Mutating a minibinder against a putative mitochondrial acyl carrier protein

The target was a putative mitochondrial acyl carrier protein from Ascomycota.

Target sequence: MLSRFSSQLRFISAVRPVIPKFQPLRFYSVARPDAEKRILKVVSSFDKIQDPKKVTPTSTFANDLGLDSLDAVEVVMAIEEEFSIQIPDKDADEITSVGDAISYITKNPEAK

Starting binder sequence: QPSYMRRYKLREYRPILERLLVEMGVPAELRRDVKDEVIRIAIYISEEEAESVFREIIREVLARAAQGGGARRRAAKAAARQ

Predicted structure:
């Protein structure tokens, strides 16, 4: 007589993951193809670049693109502006090529 | 410790440095050496000191180049005597 206890209500909690928002994670970093495209544009648009065709994903600022040390600083600052981040001076010193910049941006969770 | 101050200082200092490179007749092949040295010390200098410090760096780079050239000439001269 008392079959009022429908079992339909019991499955709700089994389906729901009770895990809190354990995220996030580093999944918000810029994808490598997007970072590459945007960095290539920033670097090739830099006013001291004499030949934009030399700007490739592996080009070095000094040897391949002919930039001096102060030009490289300004390129890194333009990259900071593009991705809305601040790169510590220590990390910026290691960015000597387009490839270095791409790698840094894809690893940086703050890059947008 | 502001970890990004060097880059902003270098943007402000660049016009001073470029003027001094011309005024002091720094050869093109040595200008990279001067800029590399400025990069290393920029965080330690003030805007007020920038011109005097850059003149000192330029003098040091020119002196090292003259010293190295003299050392090569002395080595070549010694070899010629043997």
């Amino acid at each position: 007589m008392l079959s009022r206890f429908s079992s339909q209500l019991r499955f709700i909690s089994a389906v729901r993951p009770v895990i809190p928002k354990f995220q996030p994670l580093r999944f918000y970093s810029v994808a490598r193809p997007d970072a590459e495209k945007r960095i290539l544009k920033v670097v090739s648009s830099f006013d001291k670049i004499q030949d934009p065709k030399k700007v490739t994903p592996t080009s070095t600022f000094a040897n391949d693109l002919g930039l001096d040390s102060l030009d490289a600083v300004e390129v890194v600052m333009a990259i900071e502006e593009e991705f809305s981040i601040q790169i510590p001076d220590k990390d910026a010193d290691e960015i000597t090529s387009v490839g270095d910049a791409i790698s840094y941006i894809t690893k940086n969770p703050e890059a947008k | 410790q502001p970890s990004y101050m060097r880059r902003y200082k270098l943007r402000e200092y660049r016009p001073i440095l470029e003027r001094l490179l011309v005024e002091m007749g720094v050869p093109a092949e040595l200008r990279r050496d001067v800029k590399d040295e400025v990069i290393r010390i920029a965080i330690y200098i003030s805007e007020e000191e920038a011109e005097s410090v850059f003149r000192e760096i330029i003098r040091e780079v020119l002196a090292r180049a003259a010293q190295g050239g003299g050392a090569r000439r002395r080595a070549a001269k010694a070899a010629a005597r043997q």

All structures and binding outcomes here were predicted by computer rather than measured.

The first step combined p.Arg7Gln and p.Arg14Leu in the binder's first helix. Arg7 had formed salt bridges with target Glu80 and Asp89, hydrogen-bonded to the target's Ile87 backbone and lain against its Val73, Met77 and Ala92. Arg14 had paired with target Asp68, Asp71 and Glu74. The variant came out behind the starting design in the prediction, with no reliable binding pose. Removing positive charge opposite so acidic a surface was the likely cause.

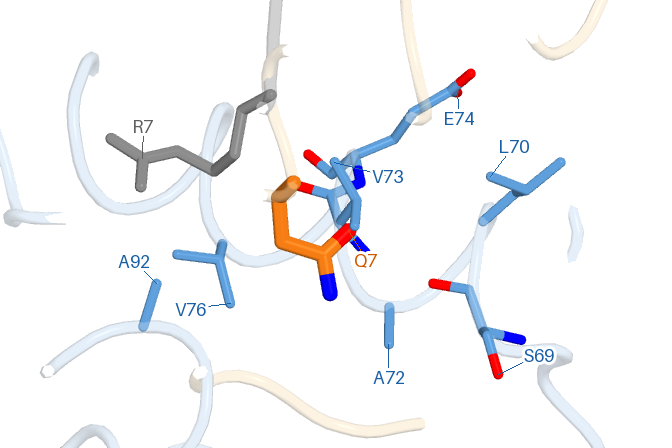
Binder p.Arg7Gln overlaid on the earlier pose near target Val73, Glu74 and Val76, with the old side chain gray, the new one orange and target residues blue. The close-ups each come from a single predicted structure, whose polar contacts are dashed; the text counts only contacts that most of the models share.

Next came p.Met5Glu in the first helix and p.Arg32Glu in the second, where the old residues had only grazed target Asp89 and Leu67, respectively. The prediction put this pair ahead, and it became the template, the design carrying further mutations. Glu5 remained peripheral, but Glu32 hydrogen-bonded to the backbone and side chain of target Ser69, while binder Asp36 lost its bond to that serine. Glu32's bonds may have outweighed repulsion from nearby target Asp68, although neither mutation was tested alone.

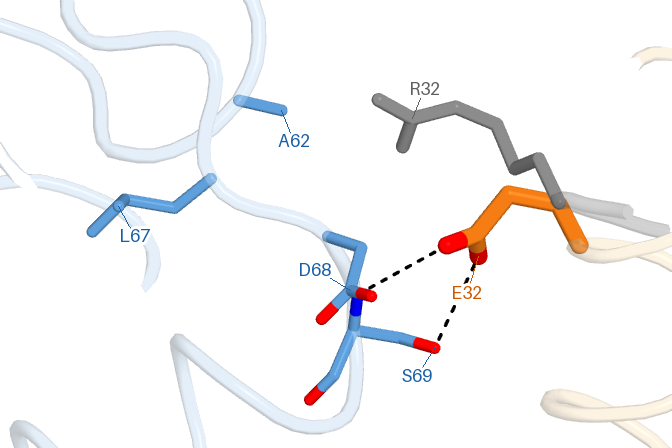
Binder p.Arg32Glu beside target Leu67, Asp68 and Ser69.

The third step made p.Leu17Phe and p.Glu18Asp in the first helix. Leu17 had brushed target Leu70, and Glu18 had sat near the like-charged target Asp68. This version fell behind the template in the prediction and could not be placed confidently. Such marginal contacts did not explain the loss.

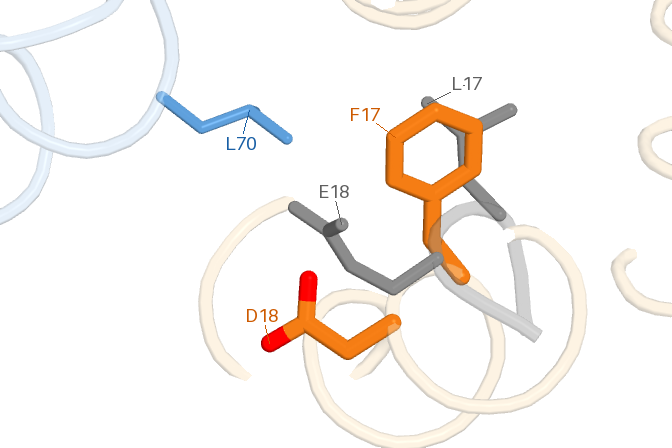
Binder p.Leu17Phe and p.Glu18Asp with target Leu70.

Then p.Ser3Gly, in the binder's opening loop, was paired with the reversion p.Glu5Met. Ser3 had hydrogen-bonded to target Asp89 through both backbone and side chain, whereas Glu5 had scarcely reached it. In the prediction, the pair came out behind. Gly3 kept only the backbone bond, Met5 stayed marginal, and binder Pro2 lost contact with target Pro88. Losing the hydroxyl and loosening the loop may have cost more than was gained elsewhere, including a salt bridge from binder Arg14 to target Glu74.

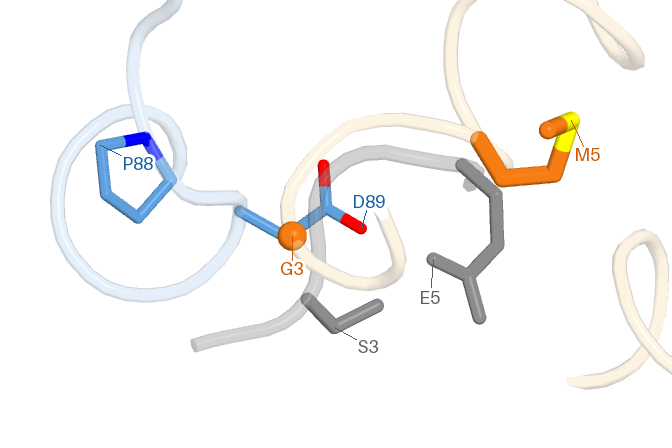
Binder p.Ser3Gly and p.Glu5Met near target Pro88 and Asp89.

The fifth step introduced p.Arg7Met and p.Glu32Ile, replacing the binder's links to target Glu80, Asp89 and Ile87 at one site and Ser69 at the other. It landed far behind in the prediction, without a dependable pose. Neither hydrophobic replacement could reproduce those polar bonds, so either might have been responsible.

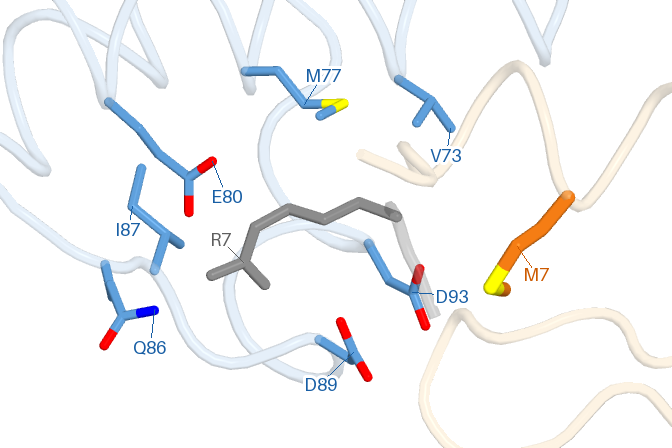
Binder p.Arg7Met overlaid on the earlier pose among target Met77, Glu80, Ile87 and Asp89.

With p.Ser3Asp and p.Leu10Phe, the changes fell on the serine bonded to target Asp89 and a first-helix leucine resting on target Leu70 and Val73. The prediction left this variant far behind, and its placement was uncertain. Asp3 could have repelled the target's aspartate, and Phe10 could have crowded the hydrophobic patch.

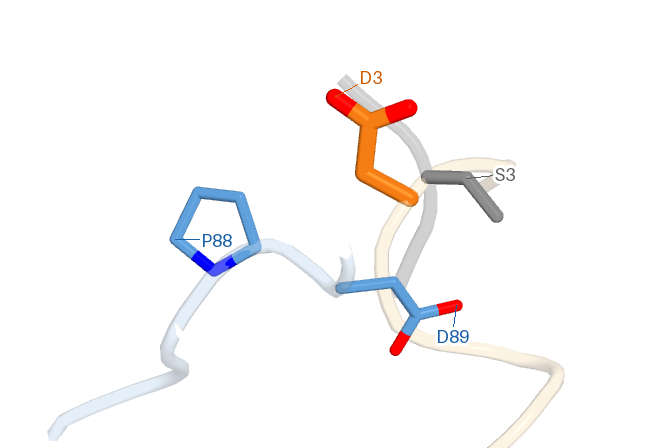
Binder p.Ser3Asp next to target Pro88 and Asp89.

A single mutation followed, p.Glu32Tyr, at the glutamate that touched target Asp68 and bonded to target Ser69. It came out far behind in the prediction, with no convincing pose. Relieving the like-charge pairing was evidently not enough. A bulky phenol probably could not accept hydrogen bonds in the geometry that the carboxylate had offered.

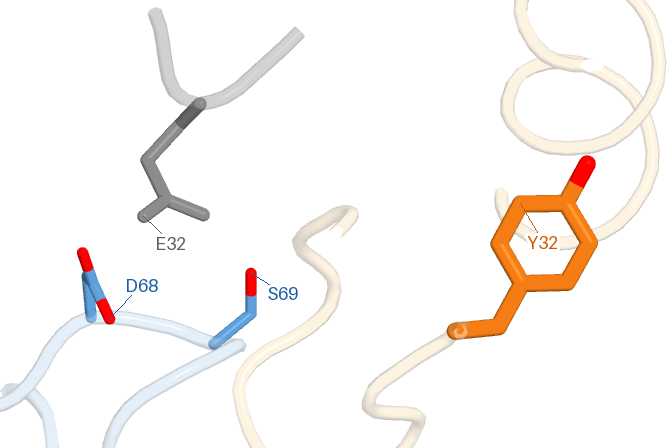
Binder p.Glu32Tyr overlaid on the earlier pose at target Asp68 and Ser69.

The eighth step joined p.Tyr4Lys to p.Glu32Tyr. Tyr4 had lain along the target's Gln86, Ile87 and Pro88 loop, and Glu32 had held target Ser69. Again the result was far behind in the prediction, with the binder's position unresolved. Since Tyr32 alone had done this too, little could be learned about Lys4.

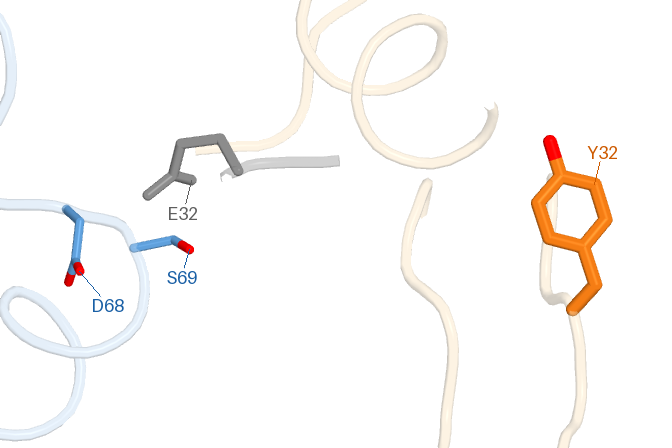
Binder p.Glu32Tyr, from the double mutant, overlaid on the earlier pose at target Asp68 and Ser69.

Next were p.Glu5Pro and p.Ile39Leu. Glu5 had been at the fringe of target Asp89, while Ile39, in the second helix, had nestled against target Ser69 and Leu70. Together they came out far behind in the prediction and gave no trustworthy pose. Proline, lacking a backbone NH, might have disturbed the start of the first helix, or leucine's different branching might have fitted poorly.

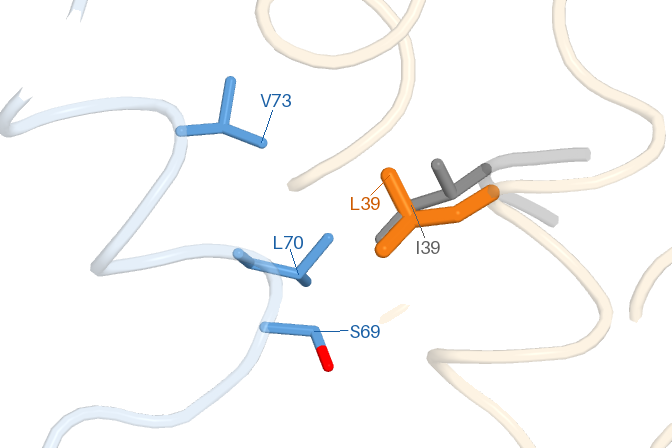
Binder p.Ile39Leu facing target Ser69, Leu70 and Val73.

The tenth step, p.Ile39Phe, changed only that isoleucine against target Ser69 and Leu70. The prediction placed it behind the template, with no settled pose. Phenylalanine is also hydrophobic, which suggested that size and shape mattered here.

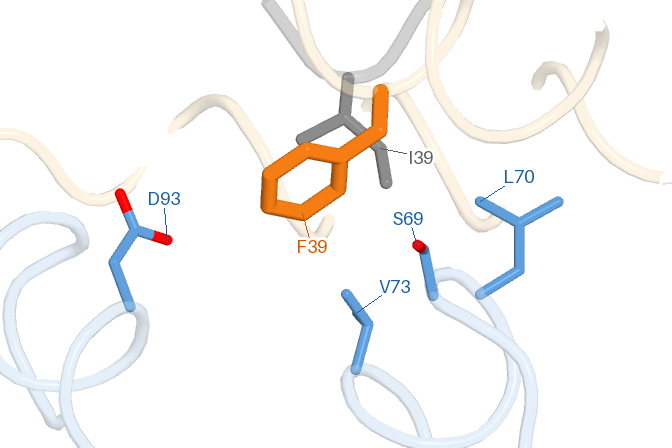
Binder p.Ile39Phe with target Ser69, Leu70, Val73 and Asp93.

Then came p.Ser3Thr and p.Lys35Glu. Ser3 had bonded to target Asp89, and the second helix's Lys35 had formed a salt bridge with target Asp68 while touching target Leu70. This combination trailed far behind in the prediction, and its docking was doubtful. Putting an acid opposite the aspartate was a plausible cause, though threonine's extra methyl could also have interfered.

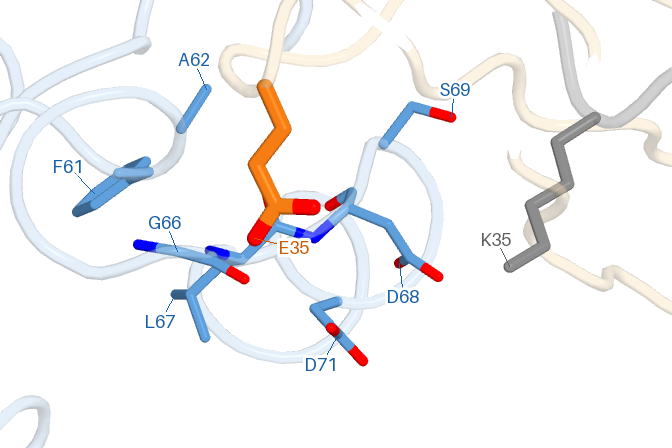
Binder p.Lys35Glu overlaid on the earlier pose near target Asp68, Ser69 and Asp71.

The twelfth step made p.Leu10Val and p.Tyr13Phe in the first helix. Leu10 had contacted target Leu70 and Val73, while Tyr13 had no consistent contact. The pair came out ahead in the prediction and became the template. Val10 touched only target Val73, Phe13 stayed off the interface, and binder Asp36 regained its bond to target Ser69. A smaller residue at position 10 might have let the helices settle better, but the contacts gave no clear explanation.

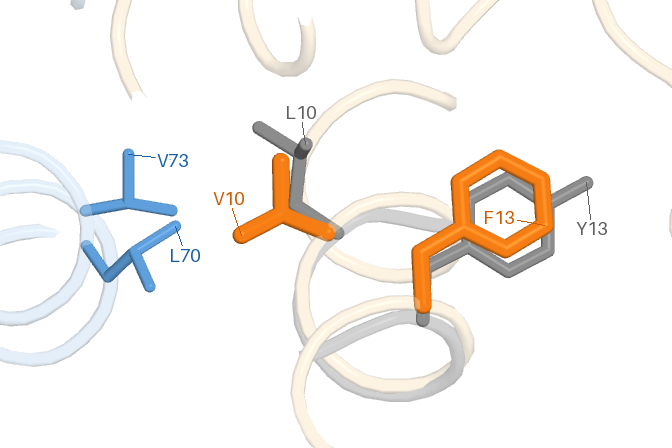
Binder p.Leu10Val and p.Tyr13Phe with target Leu70 and Val73.

Next, p.Arg6Ile and p.Arg11Glu altered the first helix. Arg6 had lain against target Asp89 and formed a salt bridge with target Asp93, and Arg11 had rested on target Met77. The prediction had the variant far behind, lacking a credible pose. Both mutations made the binder less positive, which probably suited this acidic face poorly.

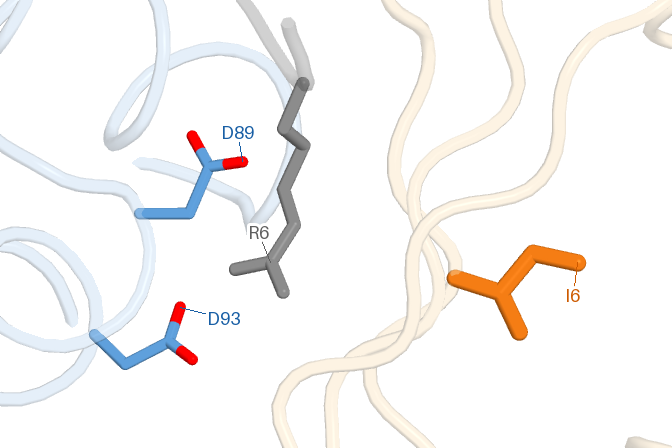
Binder p.Arg6Ile overlaid on the earlier pose at target Asp89 and Asp93.

The fourteenth step was p.Asp36Leu alone, at the second-helix aspartate hydrogen-bonded to target Ser69. It moved ahead in the prediction and was carried forward. Leu36 leaned against the same serine, and binder Glu32 lost its packing contact with target Asp68. With Glu32 already bonding to the serine, the aspartate may have been redundant, and shedding its negative charge may have helped.

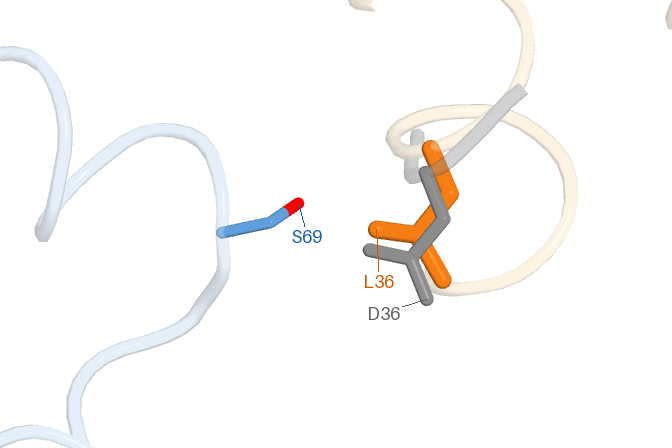
Binder p.Asp36Leu beside target Ser69.

Then p.Tyr8Gln, in the first helix, was combined with p.Lys35His. Tyr8 had touched target Met77, and Lys35 had contacted target Leu70 and paired with target Asp68. This design came out far ahead in the prediction and became the template. Gln8 and His35 kept the methionine and leucine contacts, but binder positions 35 and 14 both lost salt bridges to target Asp68. Meanwhile, binder Arg11 gained one with target Glu74, and binder Arg7 reached target Ala92. The first helix may have seated more favorably, though the gain could not be assigned to either mutation.

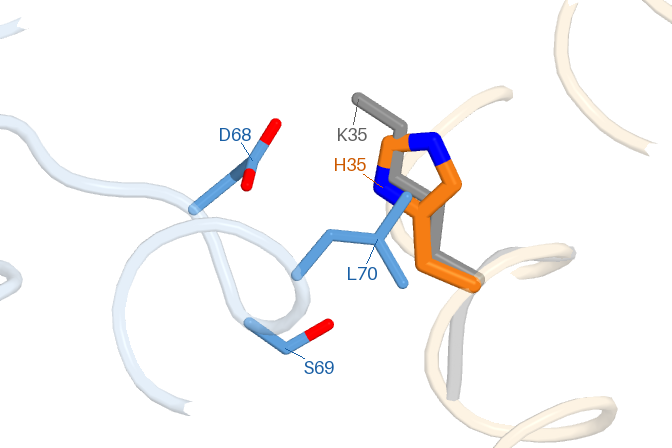
Binder p.Lys35His near target Asp68, Ser69 and Leu70.

The sixteenth step, p.Arg6Gln, replaced just the arginine that lay against target Asp89 and paired with target Asp93. In the prediction it dropped far behind, with no firm pose. Glutamine is polar but neutral, so this result, like the earlier one involving isoleucine, pointed to a need for arginine's charge or reach.

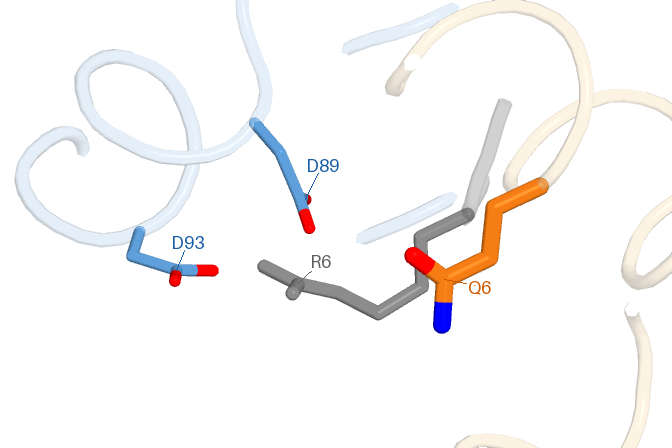
Binder p.Arg6Gln with target Asp89 and Asp93.

Next came p.His35Gly and p.Arg64Ala. His35 had rested against target Leu70, whereas Arg64, in the third helix, had made no lasting target contact. The pair ended up far behind in the prediction and could not be reliably docked. Glycine both removed the contacting side chain and tends to destabilize helices, making it the likelier cause.

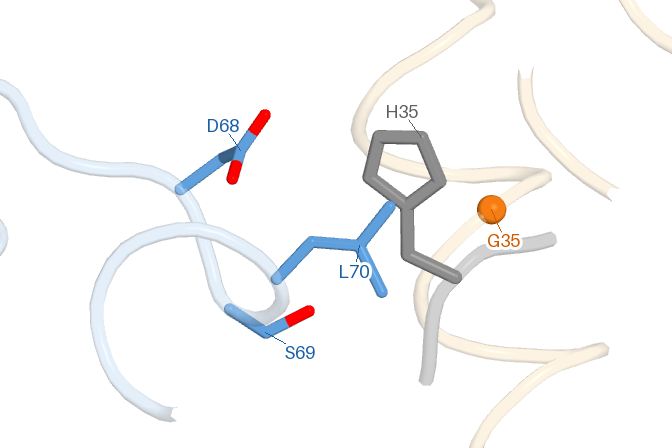
Binder p.His35Gly overlaid on the earlier pose at target Asp68, Ser69 and Leu70.

The eighteenth step paired p.Pro2Met with the reversion p.Glu32Arg. Pro2, in the opening loop, had sat against target Pro88, and Glu32 had bonded to target Ser69. The prediction put this variant far behind, with an uncertain pose. Arginine could not accept the glutamate's hydrogen bonds, but the starting design had docked with Arg32, so Met2 or the intervening mutations probably mattered too.

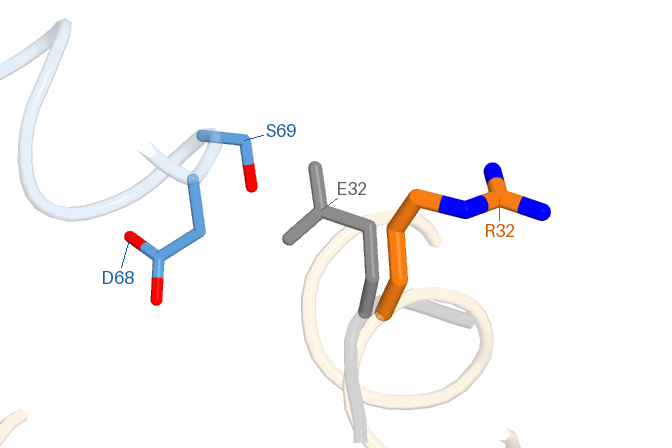
Binder p.Glu32Arg overlaid on the earlier pose at target Asp68 and Ser69.

Then p.Arg14Asn was made with p.Ile39His. Arg14 had paired with target Asp71 and touched target Leu70, near the like-charged target Lys48, while Ile39 had fitted against target Ser69 and Leu70. They came out far behind in the prediction, again without an assured pose. Short, neutral asparagine could not keep the salt bridge, and histidine's polar ring probably matched the leucine poorly.

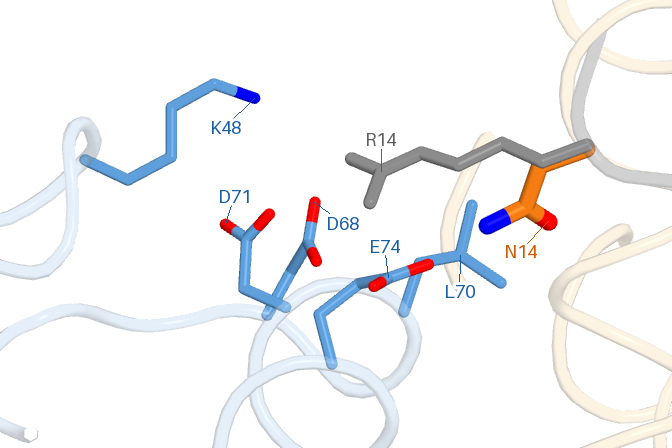
Binder p.Arg14Asn overlaid on the earlier pose among target Lys48, Asp68, Leu70, Asp71 and Glu74.

The best design overall was the template from the fifteenth step, carrying p.Met5Glu, p.Tyr8Gln, p.Leu10Val, p.Tyr13Phe, p.Arg32Glu, p.Lys35His and p.Asp36Leu. It came out far ahead of the start in the prediction, with a confidently modelled interface.

Final binder sequence: QPSYERRQKVREFRPILERLLVEMGVPAELREDVHLEVIRIAIYISEEEAESVFREIIREVLARAAQGGGARRRAAKAAARQ

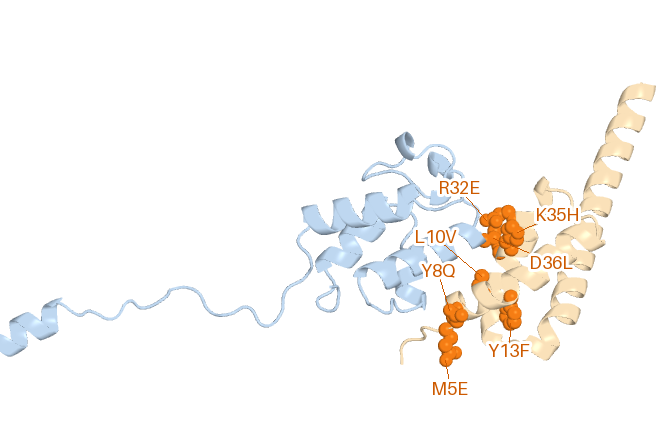
The final complex, with the target pale blue, the binder pale orange and side chains that differ from the start as orange spheres.

For this target, the predictions favored a row of arginines on the binder's first helix: Arg6 facing target Asp93, Arg7 facing Glu80 and Asp89, Arg11 facing Glu74 and Glu81, and Arg14 facing Asp71. Every variant that replaced any of them fell behind, although only Arg6 was tested alone. The best design also kept Pro2, Ser3 and Tyr4 along the target's Gln86 to Asp89 stretch, with Ser3 supplying hydrogen bonds.

Around target Ser69, Leu70 and Val73, the predictions favored a hydrogen-bond-accepting glutamate at binder position 32, valine at 10, histidine at 35 and isoleucine at 39. Leucine was preferred to aspartate at 36, even though it made no steady contact in the final complex. The clearest things to avoid were neutralizing Arg6 and putting aromatic rings at 32 or 39. Paired mutations also argued, less firmly, against acids at 3, 11 or 35, glycine at 3 or 35, proline at 5 and extra bulk at 10.